An aspartate set just after a proline, on a loop beside a greasy stretch of strand, is the most distinctive residue of this site. It belongs to a MoaD/ThiS family protein from a Thermoplasmatales archaeon, here the target of an 87-residue helical minibinder.

Target sequence, possibly one domain of the protein: MQVAVRILRTNEVKTINLRNDATIIDLLDKLGFKPDTVIVTNGETPIPVDDQVKDNKELTIIQVSSGG

Starting binder: SEEFAKRILRLFLKLIAKSKNLGITLKAYKGFARMQRKNLSVLQSGKEDAEAALKELEKKDSPKAEEAREVVREFIELLEKLIKKAQ

Here is the predicted structure of the unmutated complex.
Amino acid sequence: MQVAVRILRTNEVKTINLRNDATIIDLLDKLGFKPDTVIVTNGETPIPVDDQVKDNKELTIIQVSSGG
Amino acid sequence: SEEFAKRILRLFLKLIAKSKNLGITLKAYKGFARMQRKNLSVLQSGKEDAEAALKELEKKDSPKAEEAREVVREFIELLEKLIKKAQ
Repeated sequence: MQVAVRILRTNEVKTINLRNDATIIDLLDKLGFKPDTVIVTNGETPIPVDDQVKDNKELTIIQVSSGG
Repeated sequence: SEEFAKRILRLFLKLIAKSKNLGITLKAYKGFARMQRKNLSVLQSGKEDAEAALKELEKKDSPKAEEAREVVREFIELLEKLIKKAQ
């Protein structure tokens, strides 16, 4: 499946090819993000990192810092 | 913006009931809260929302609700520490 992902910091949109059973963690790994350093949303809806990626709207990745 | 930051902290509370990996989720949102260390208004708003969510969770009696309460309490503790530093 193809998924559009917006990186909030840069406002860049990337298209990622995933297997049909991929999770958000798998998506993040392909993008090079650690799961505990990002927040993933679909519009106003937060998406758990352990959910399967759905073939629908654009996802947004919000980078955070564990060290602050 | 403060409005954006307040909204992000509210998203954490929406995830508590949905996520299997509460530890990963908590770590990410603690990281976001630490980014707000100079924004007293955001930290106070987040604490108020988290306390309200905790009260709603206290009405539930299940192992999942107990885990969620512990996670929310840990989040509140971080916010309290950050608020003290910001004052």

At each step, a script made changes to the best binder so far, called the template. Every structure was computed, and every verdict on binding came from a prediction rather than a measurement.

## Step 1: F4W and L11Q

In the binder's first helix, Phe4 rested on target Leu8, and Leu11 on target Pro46. With F4W and L11Q, the binder was predicted to grip the target less well.

It docked differently, with Trp4 against target Thr45 and Pro48 and hydrogen-bonded to Asp51. Gln11 bonded to the target backbone at Ile47 and Val49. The new bonds apparently did not make up for the original fit, though neither change could be blamed alone.

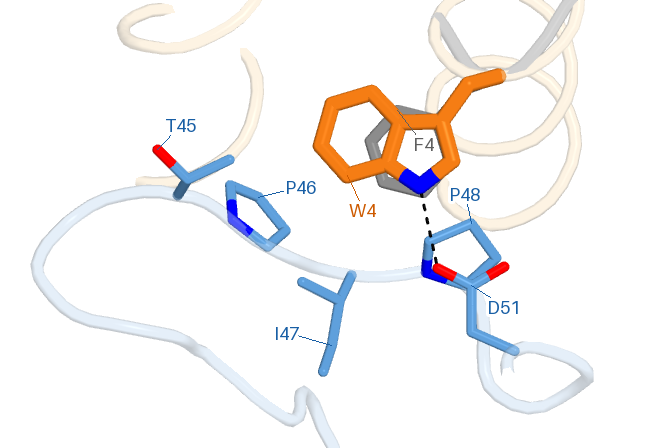
F4W near target Thr45, Pro48 and Asp51, with the old binder laid onto the new pose (old side chain gray, new one orange, target residues blue). In every panel, a dashed line is a polar contact in that particular model; some don't hold up in repeat predictions, and the text doesn't count them.

## Step 2: R34S

Arg34, in the binder's second helix, had no steady partner on the target. After R34S, the direction of predicted binding was downward.

Ser34 found no partner either. Binder Phe4 moved from target Leu8 to Ile62, and binder Ala28 lost its backbone hydrogen bond with target Asp36, suggesting an indirect cost.

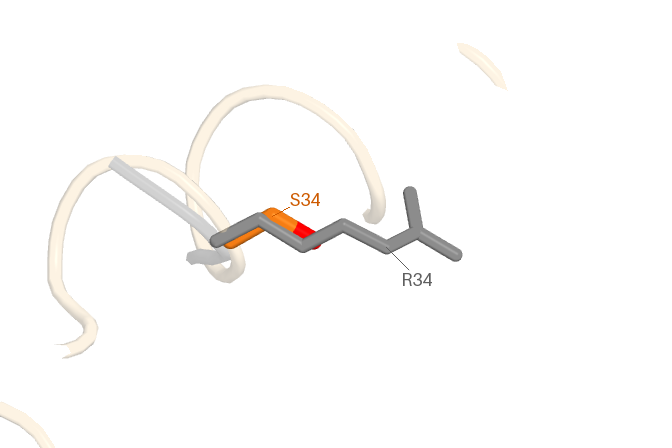
R34S, with the old binder laid onto the new pose and no target residue near enough to draw.

## Step 3: F4N

F4N replaced the binder ring lying against target Leu8 with a small amide. In silico, this lowered affinity.

Asn4 made no lasting contact, and binder Phe32 came away from target Ile39. A short polar side chain was probably a poor match for this hydrophobic patch.

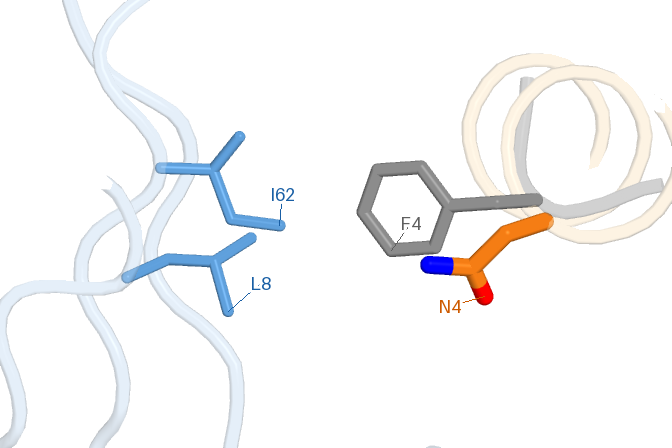
F4N beside target Leu8 and Ile62.

## Step 4: F32M

Binder Phe32 spanned target Ile39 and Val64 from the second helix. F32M seemed to hurt predicted binding.

Met32 reached only Val64. Methionine is also greasy, but its flexible chain apparently could not cover both residues as the broad ring had.

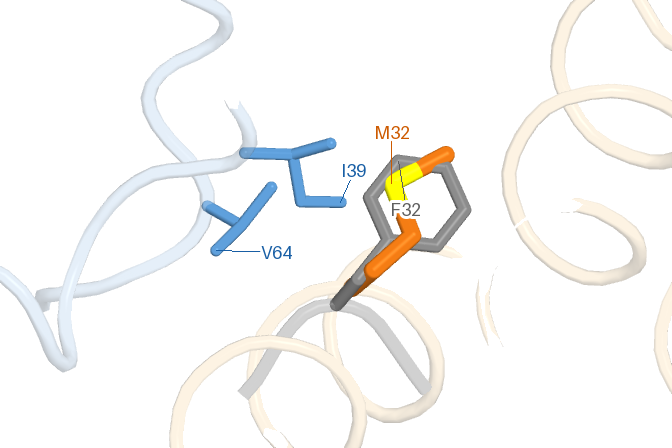
F32M beside target Ile39 and Val64.

## Step 5: K20E

Lys20, in the loop after the binder's first helix, lay against target Asp50 and made a backbone hydrogen bond to it. Introducing K20E sharply lowered predicted affinity.

No reliable pose emerged. A likely cause was repulsion between the new glutamate and the target's Asp50 and Asp51.

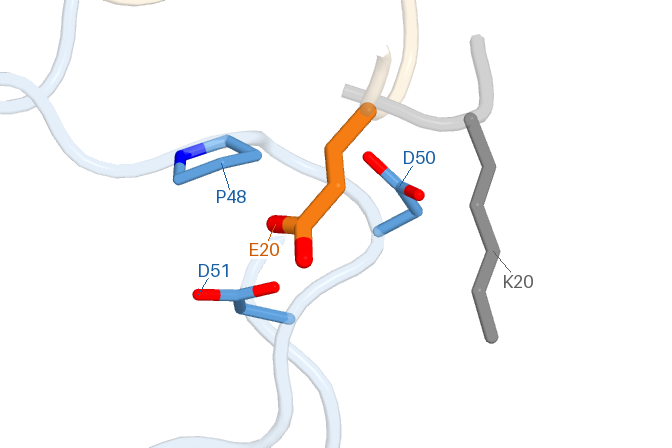
K20E laid onto the earlier pose, near target Pro48, Asp50 and Asp51.

## Step 6: K38N

Binder Lys38 sat in a loop, with no steady hold on the target. What came of K38N was an improvement in computed binding, and this became the template.

Asn38 had no steady contact either, and binder Ala28 lost its backbone bond to target Asp36. The contacts did not explain the gain.

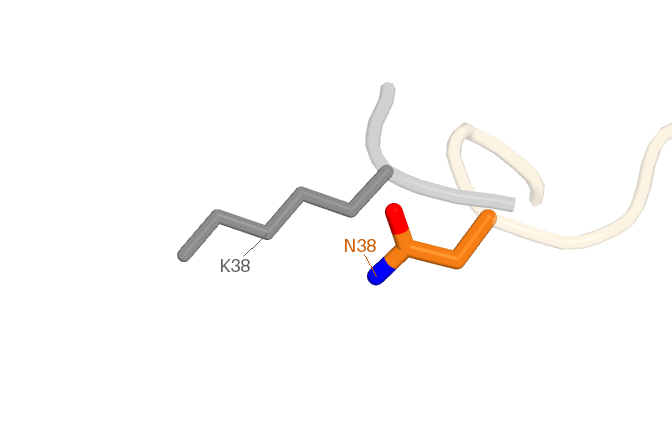
K38N, with no target residue close enough to show.

## Step 7: L15G

Leu15, in the binder's first helix, covered target Pro46, Ile47 and Pro48. With L15G, the modelled grip was about the same, and the template stayed.

Gly15 only grazed Pro46, but binder Lys18 settled onto that proline, perhaps compensating for the missing leucine.

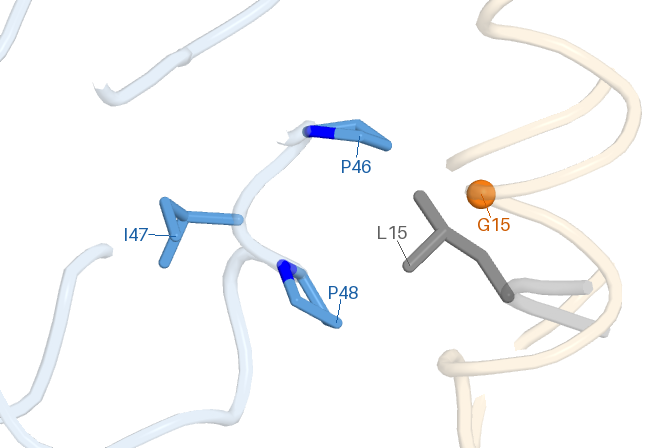
L15G beside target Pro46, Ile47 and Pro48.

## Step 8: G31R and R34E

In the template, Gly31 brushed target Val64 and Ser65, while Arg34 now leaned on target Gly67 and Gly68. G31R and R34E together sent predicted binding downward.

Arg31 touched Val64 and formed a salt bridge with target Asp36, plus a hydrogen bond to its backbone. Glu34 held nothing steadily. Losing Arg34 may have outweighed the new bonds, which would fit step 2, but the two effects were not separated.

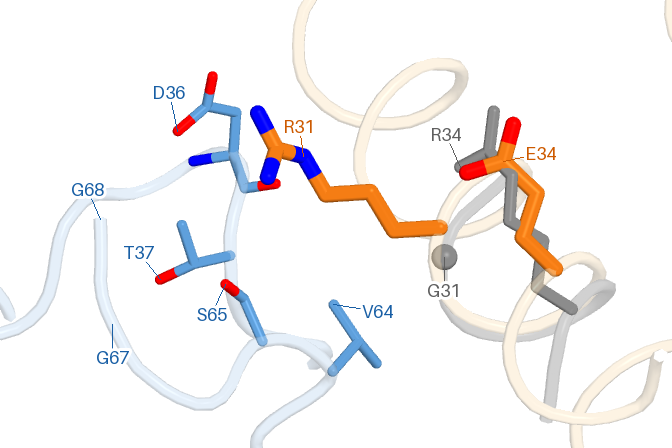
G31R and R34E with target Asp36, Val64, Gly67 and Gly68.

## Step 9: G23R

Gly23, early in the binder's second helix, made no regular target contact. By computation, G23R left affinity roughly unaltered, and it was not kept.

Arg23 also went without a partner, which probably explains why the added charge mattered little.

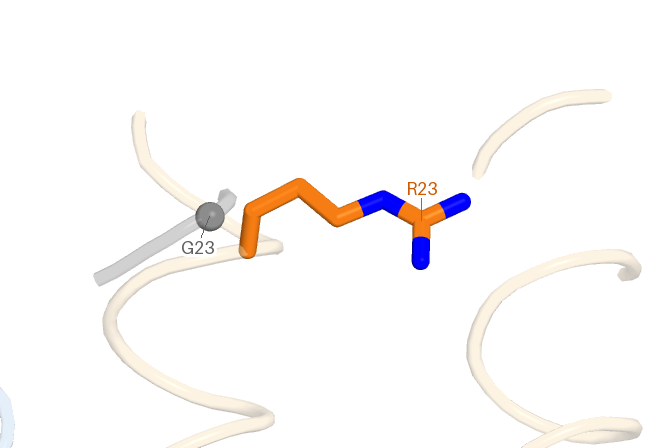
G23R, with no target residue within drawing range.

## Step 10: L11Y, S19G and E70K

Binder Leu11 lay on target Pro46, binder Ser19 skimmed target Pro48 and Asp50, and Glu70 in the fourth helix had no steady contact. L11Y, S19G and E70K seemed to help predicted binding, and all three entered the template.

Tyr11 covered target Thr45 as well as Pro46, while Gly19 and Lys70 had no steady partners. Binder Asn21 reached target Val49 and Ala28 regained its bond to target Asp36, although Lys20 lost its bond to Asp50. Glycine may have let the loop resettle, but no single change could take the credit.

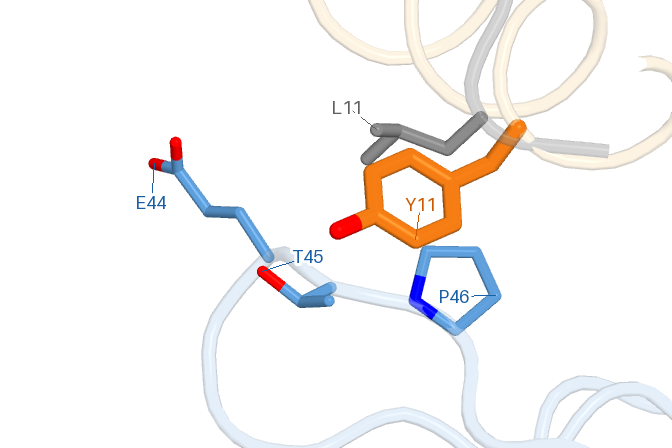
L11Y beside target Glu44, Thr45 and Pro46.

## Step 11: K27E and G31D

Binder Lys27 formed a salt bridge with target Asp36, and Gly31 just reached target Val64. Introducing K27E and G31D lowered expected affinity by a wide margin.

Asp31 pressed against Val64, but Glu27 hardly met Asp36, and binder Ile24 lost it too. Trading a salt bridge for two acids near that aspartate probably turned attraction into repulsion.

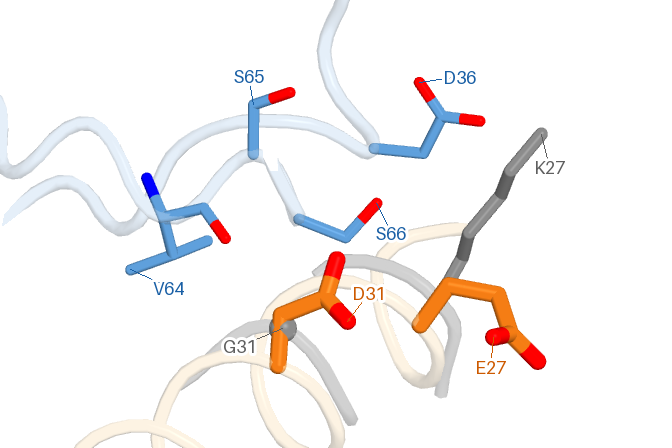
K27E and G31D near target Asp36, Val64 and Ser65.

## Step 12: F4Y, Y11I and Y29W

Template Phe4 touched target Glu44 and Ile62, Tyr11 covered target Thr45 and Pro46, and Tyr29 sat on target Ile39. Making F4Y, Y11I and Y29W brought a steep decline in modelled binding.

The pose shifted. Tyr4 met target Arg9 and the backbone of Gln63, Ile11 moved to target Leu8, and Trp29 lost Ile39. Binder Arg7 also lost its salt bridge with target Glu44. The larger rings may not have fitted the earlier arrangement.

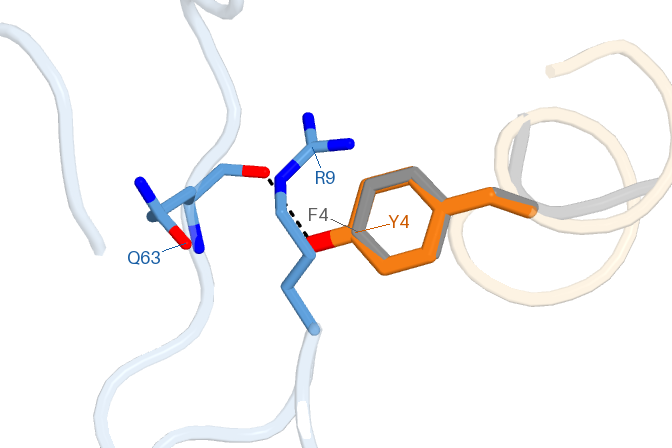
F4Y near target Arg9 and Gln63, with the old binder laid onto the new pose.

## Step 13: Y11L, L15W and G31V

Binder Tyr11 lay over target Thr45 and Pro46, Leu15 touched target Pro48, and Gly31 grazed target Val64. With Y11L, L15W and G31V, the predicted grip was far weaker.

The binder could not be placed with confidence. Since leucine at position 11 had been tolerated earlier, crowding at position 15 or 31 was the likelier cause.

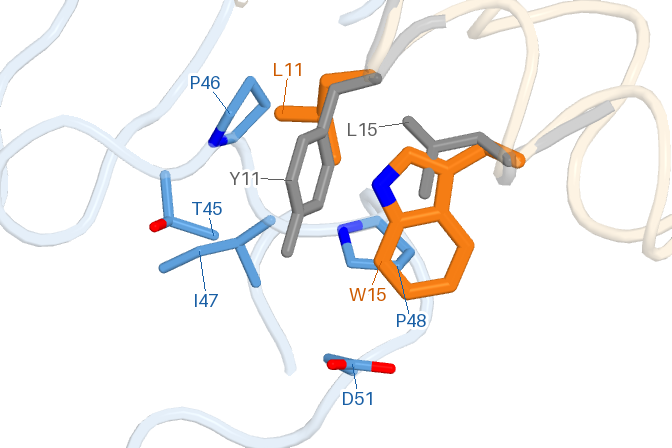
L15W and Y11L laid onto the earlier pose, near target Thr45, Pro46 and Pro48.

## Step 14: L15A, N21E and T25E

Binder Leu15 rested on target Pro48, Asn21 touched target Val49 and hydrogen-bonded to Asp50, and binder Thr25 had no steady partner. After L15A, N21E and T25E, computed binding headed sharply downward.

There was no trustworthy pose to inspect. Trimming Leu15 had cost little in step 7, so suspicion fell on the new acids, especially Glu21 beside target Asp50.

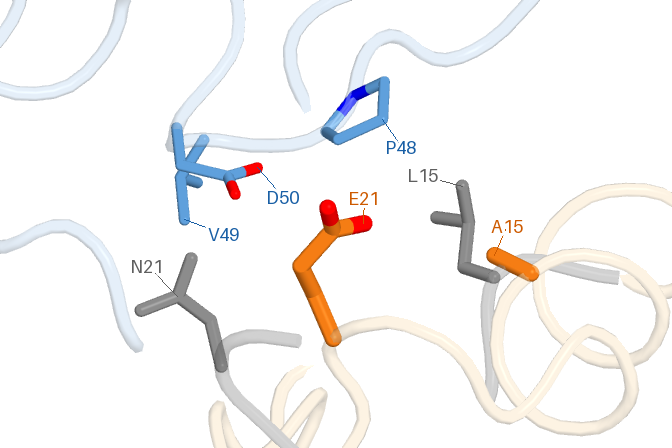
N21E and L15A laid onto the earlier pose, near target Pro48, Val49 and Asp50.

## Step 15: Y11E

Y11E put an acid in place of the binder ring covering target Thr45 and Pro46. In silico, affinity stayed about level, and the template was unchanged.

Glu11 still lay against Pro46. The ring appeared dispensable, and this position tolerated a negative charge.

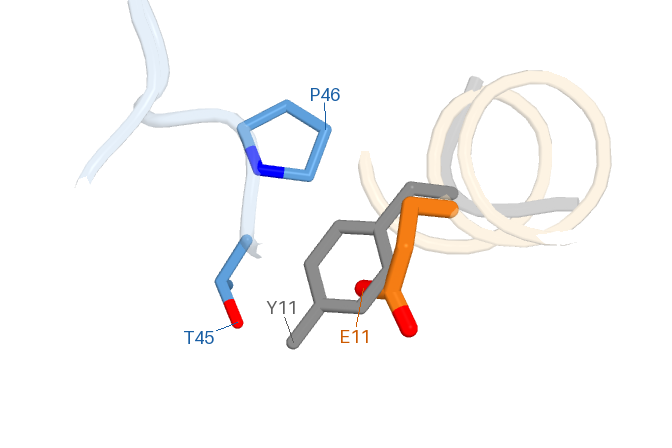
Y11E beside target Thr45 and Pro46.

## Step 16: Y11G

Y11G removed the same ring from target Thr45 and Pro46, leaving no side chain. In the prediction it seemed to help binding, and it joined the template.

Gly11 only brushed Pro46, but binder Lys14 moved onto it. Binder Ile8 switched to target Ile62 and Phe4 to target Leu8, while Ala28 lost its backbone bond. Less bulk may have let the first helix seat more comfortably.

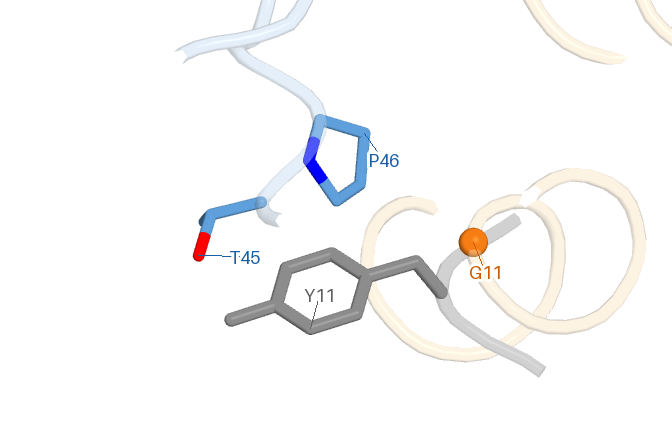
Y11G beside target Thr45 and Pro46.

## Step 17: F4L and Y29N

Binder Phe4 lay on target Leu8, and Tyr29 on target Ile39. Introducing F4L and Y29N greatly reduced predicted affinity.

Leu4 moved to target Glu44, Asn29 scarcely reached Ile39, and binder Lys20 lost a salt bridge with target Asp51. Lost aromatic packing was a plausible cause, though each position's share was unknown.

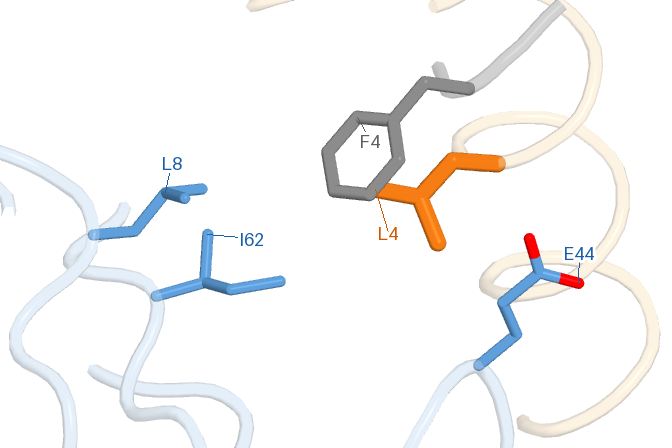
F4L among target Leu8, Glu44 and Ile62.

## Step 18: L15G and G23R

Binder Leu15 touched target Pro46 and Pro48, while Gly23 still lacked a steady contact. Combining L15G and G23R gave an improvement in modelled binding, and both were kept.

Gly15 skimmed Pro48 and Arg23 found no partner. Binder Lys14, however, now hydrogen-bonded to the Pro46 backbone and leaned on Pro48, and Ile8 moved to target Ile39. Each change had been neutral alone on an earlier template, so the gain may have depended on their pairing or on intervening changes such as Gly11.

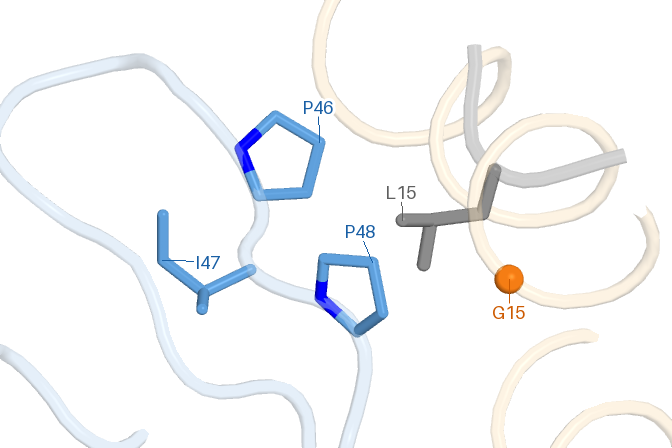
L15G next to target Pro46, Ile47 and Pro48.

## What this target wants

The design from step 18 was the best overall. It carried L11G, L15G, S19G, G23R, K38N and E70K, and was predicted to bind far better than the start, with a confidently modelled interface.

Final binder: SEEFAKRILRGFLKGIAKGKNLRITLKAYKGFARMQRNNLSVLQSGKEDAEAALKELEKKDSPKAEEARKVVREFIELLEKLIKKAQ

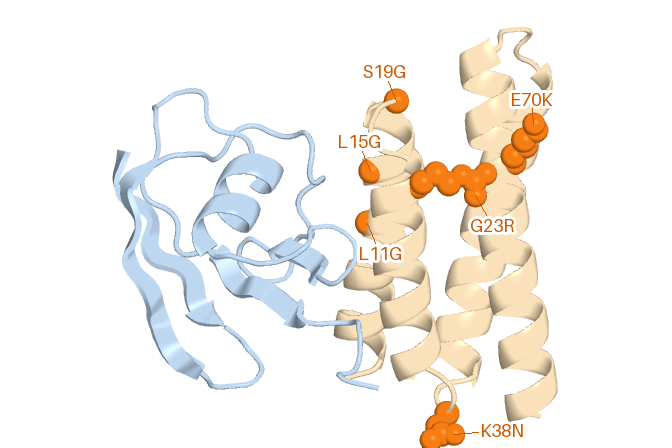
The final complex, with the target pale blue, the binder pale orange and side chains that differ from the start as orange spheres.

The predictions favored aromatic rings on the target's hydrophobic strand region: binder Tyr29 on Ile39, and Phe32 across Ile39 and Val64, supported by binder Ile8 and Met35. They also favored keeping Phe4. Every design that replaced it fared worse, although only F4N tested it alone.

Around the target's acidic loops, they favored basic or neutral partners. Target Asp36 was held by a salt bridge from Lys27, a backbone bond with Ala28 and packing from Ile24. Target Asp50 met binder Lys20 and Asn21, target Asp51 paired with Lys18, and target Glu44 lay against Arg7. Opposite target Pro46 and Pro48, the best model had glycines at binder positions 11 and 15, with Lys14 reaching the target backbone.

The predictions argued against an acid at binder position 20 and, from combined changes only, against acids at 21 and 27 or extra bulk at 15 and 31. They also disfavored giving up Arg34 or the original rings at 4, 29 and 32.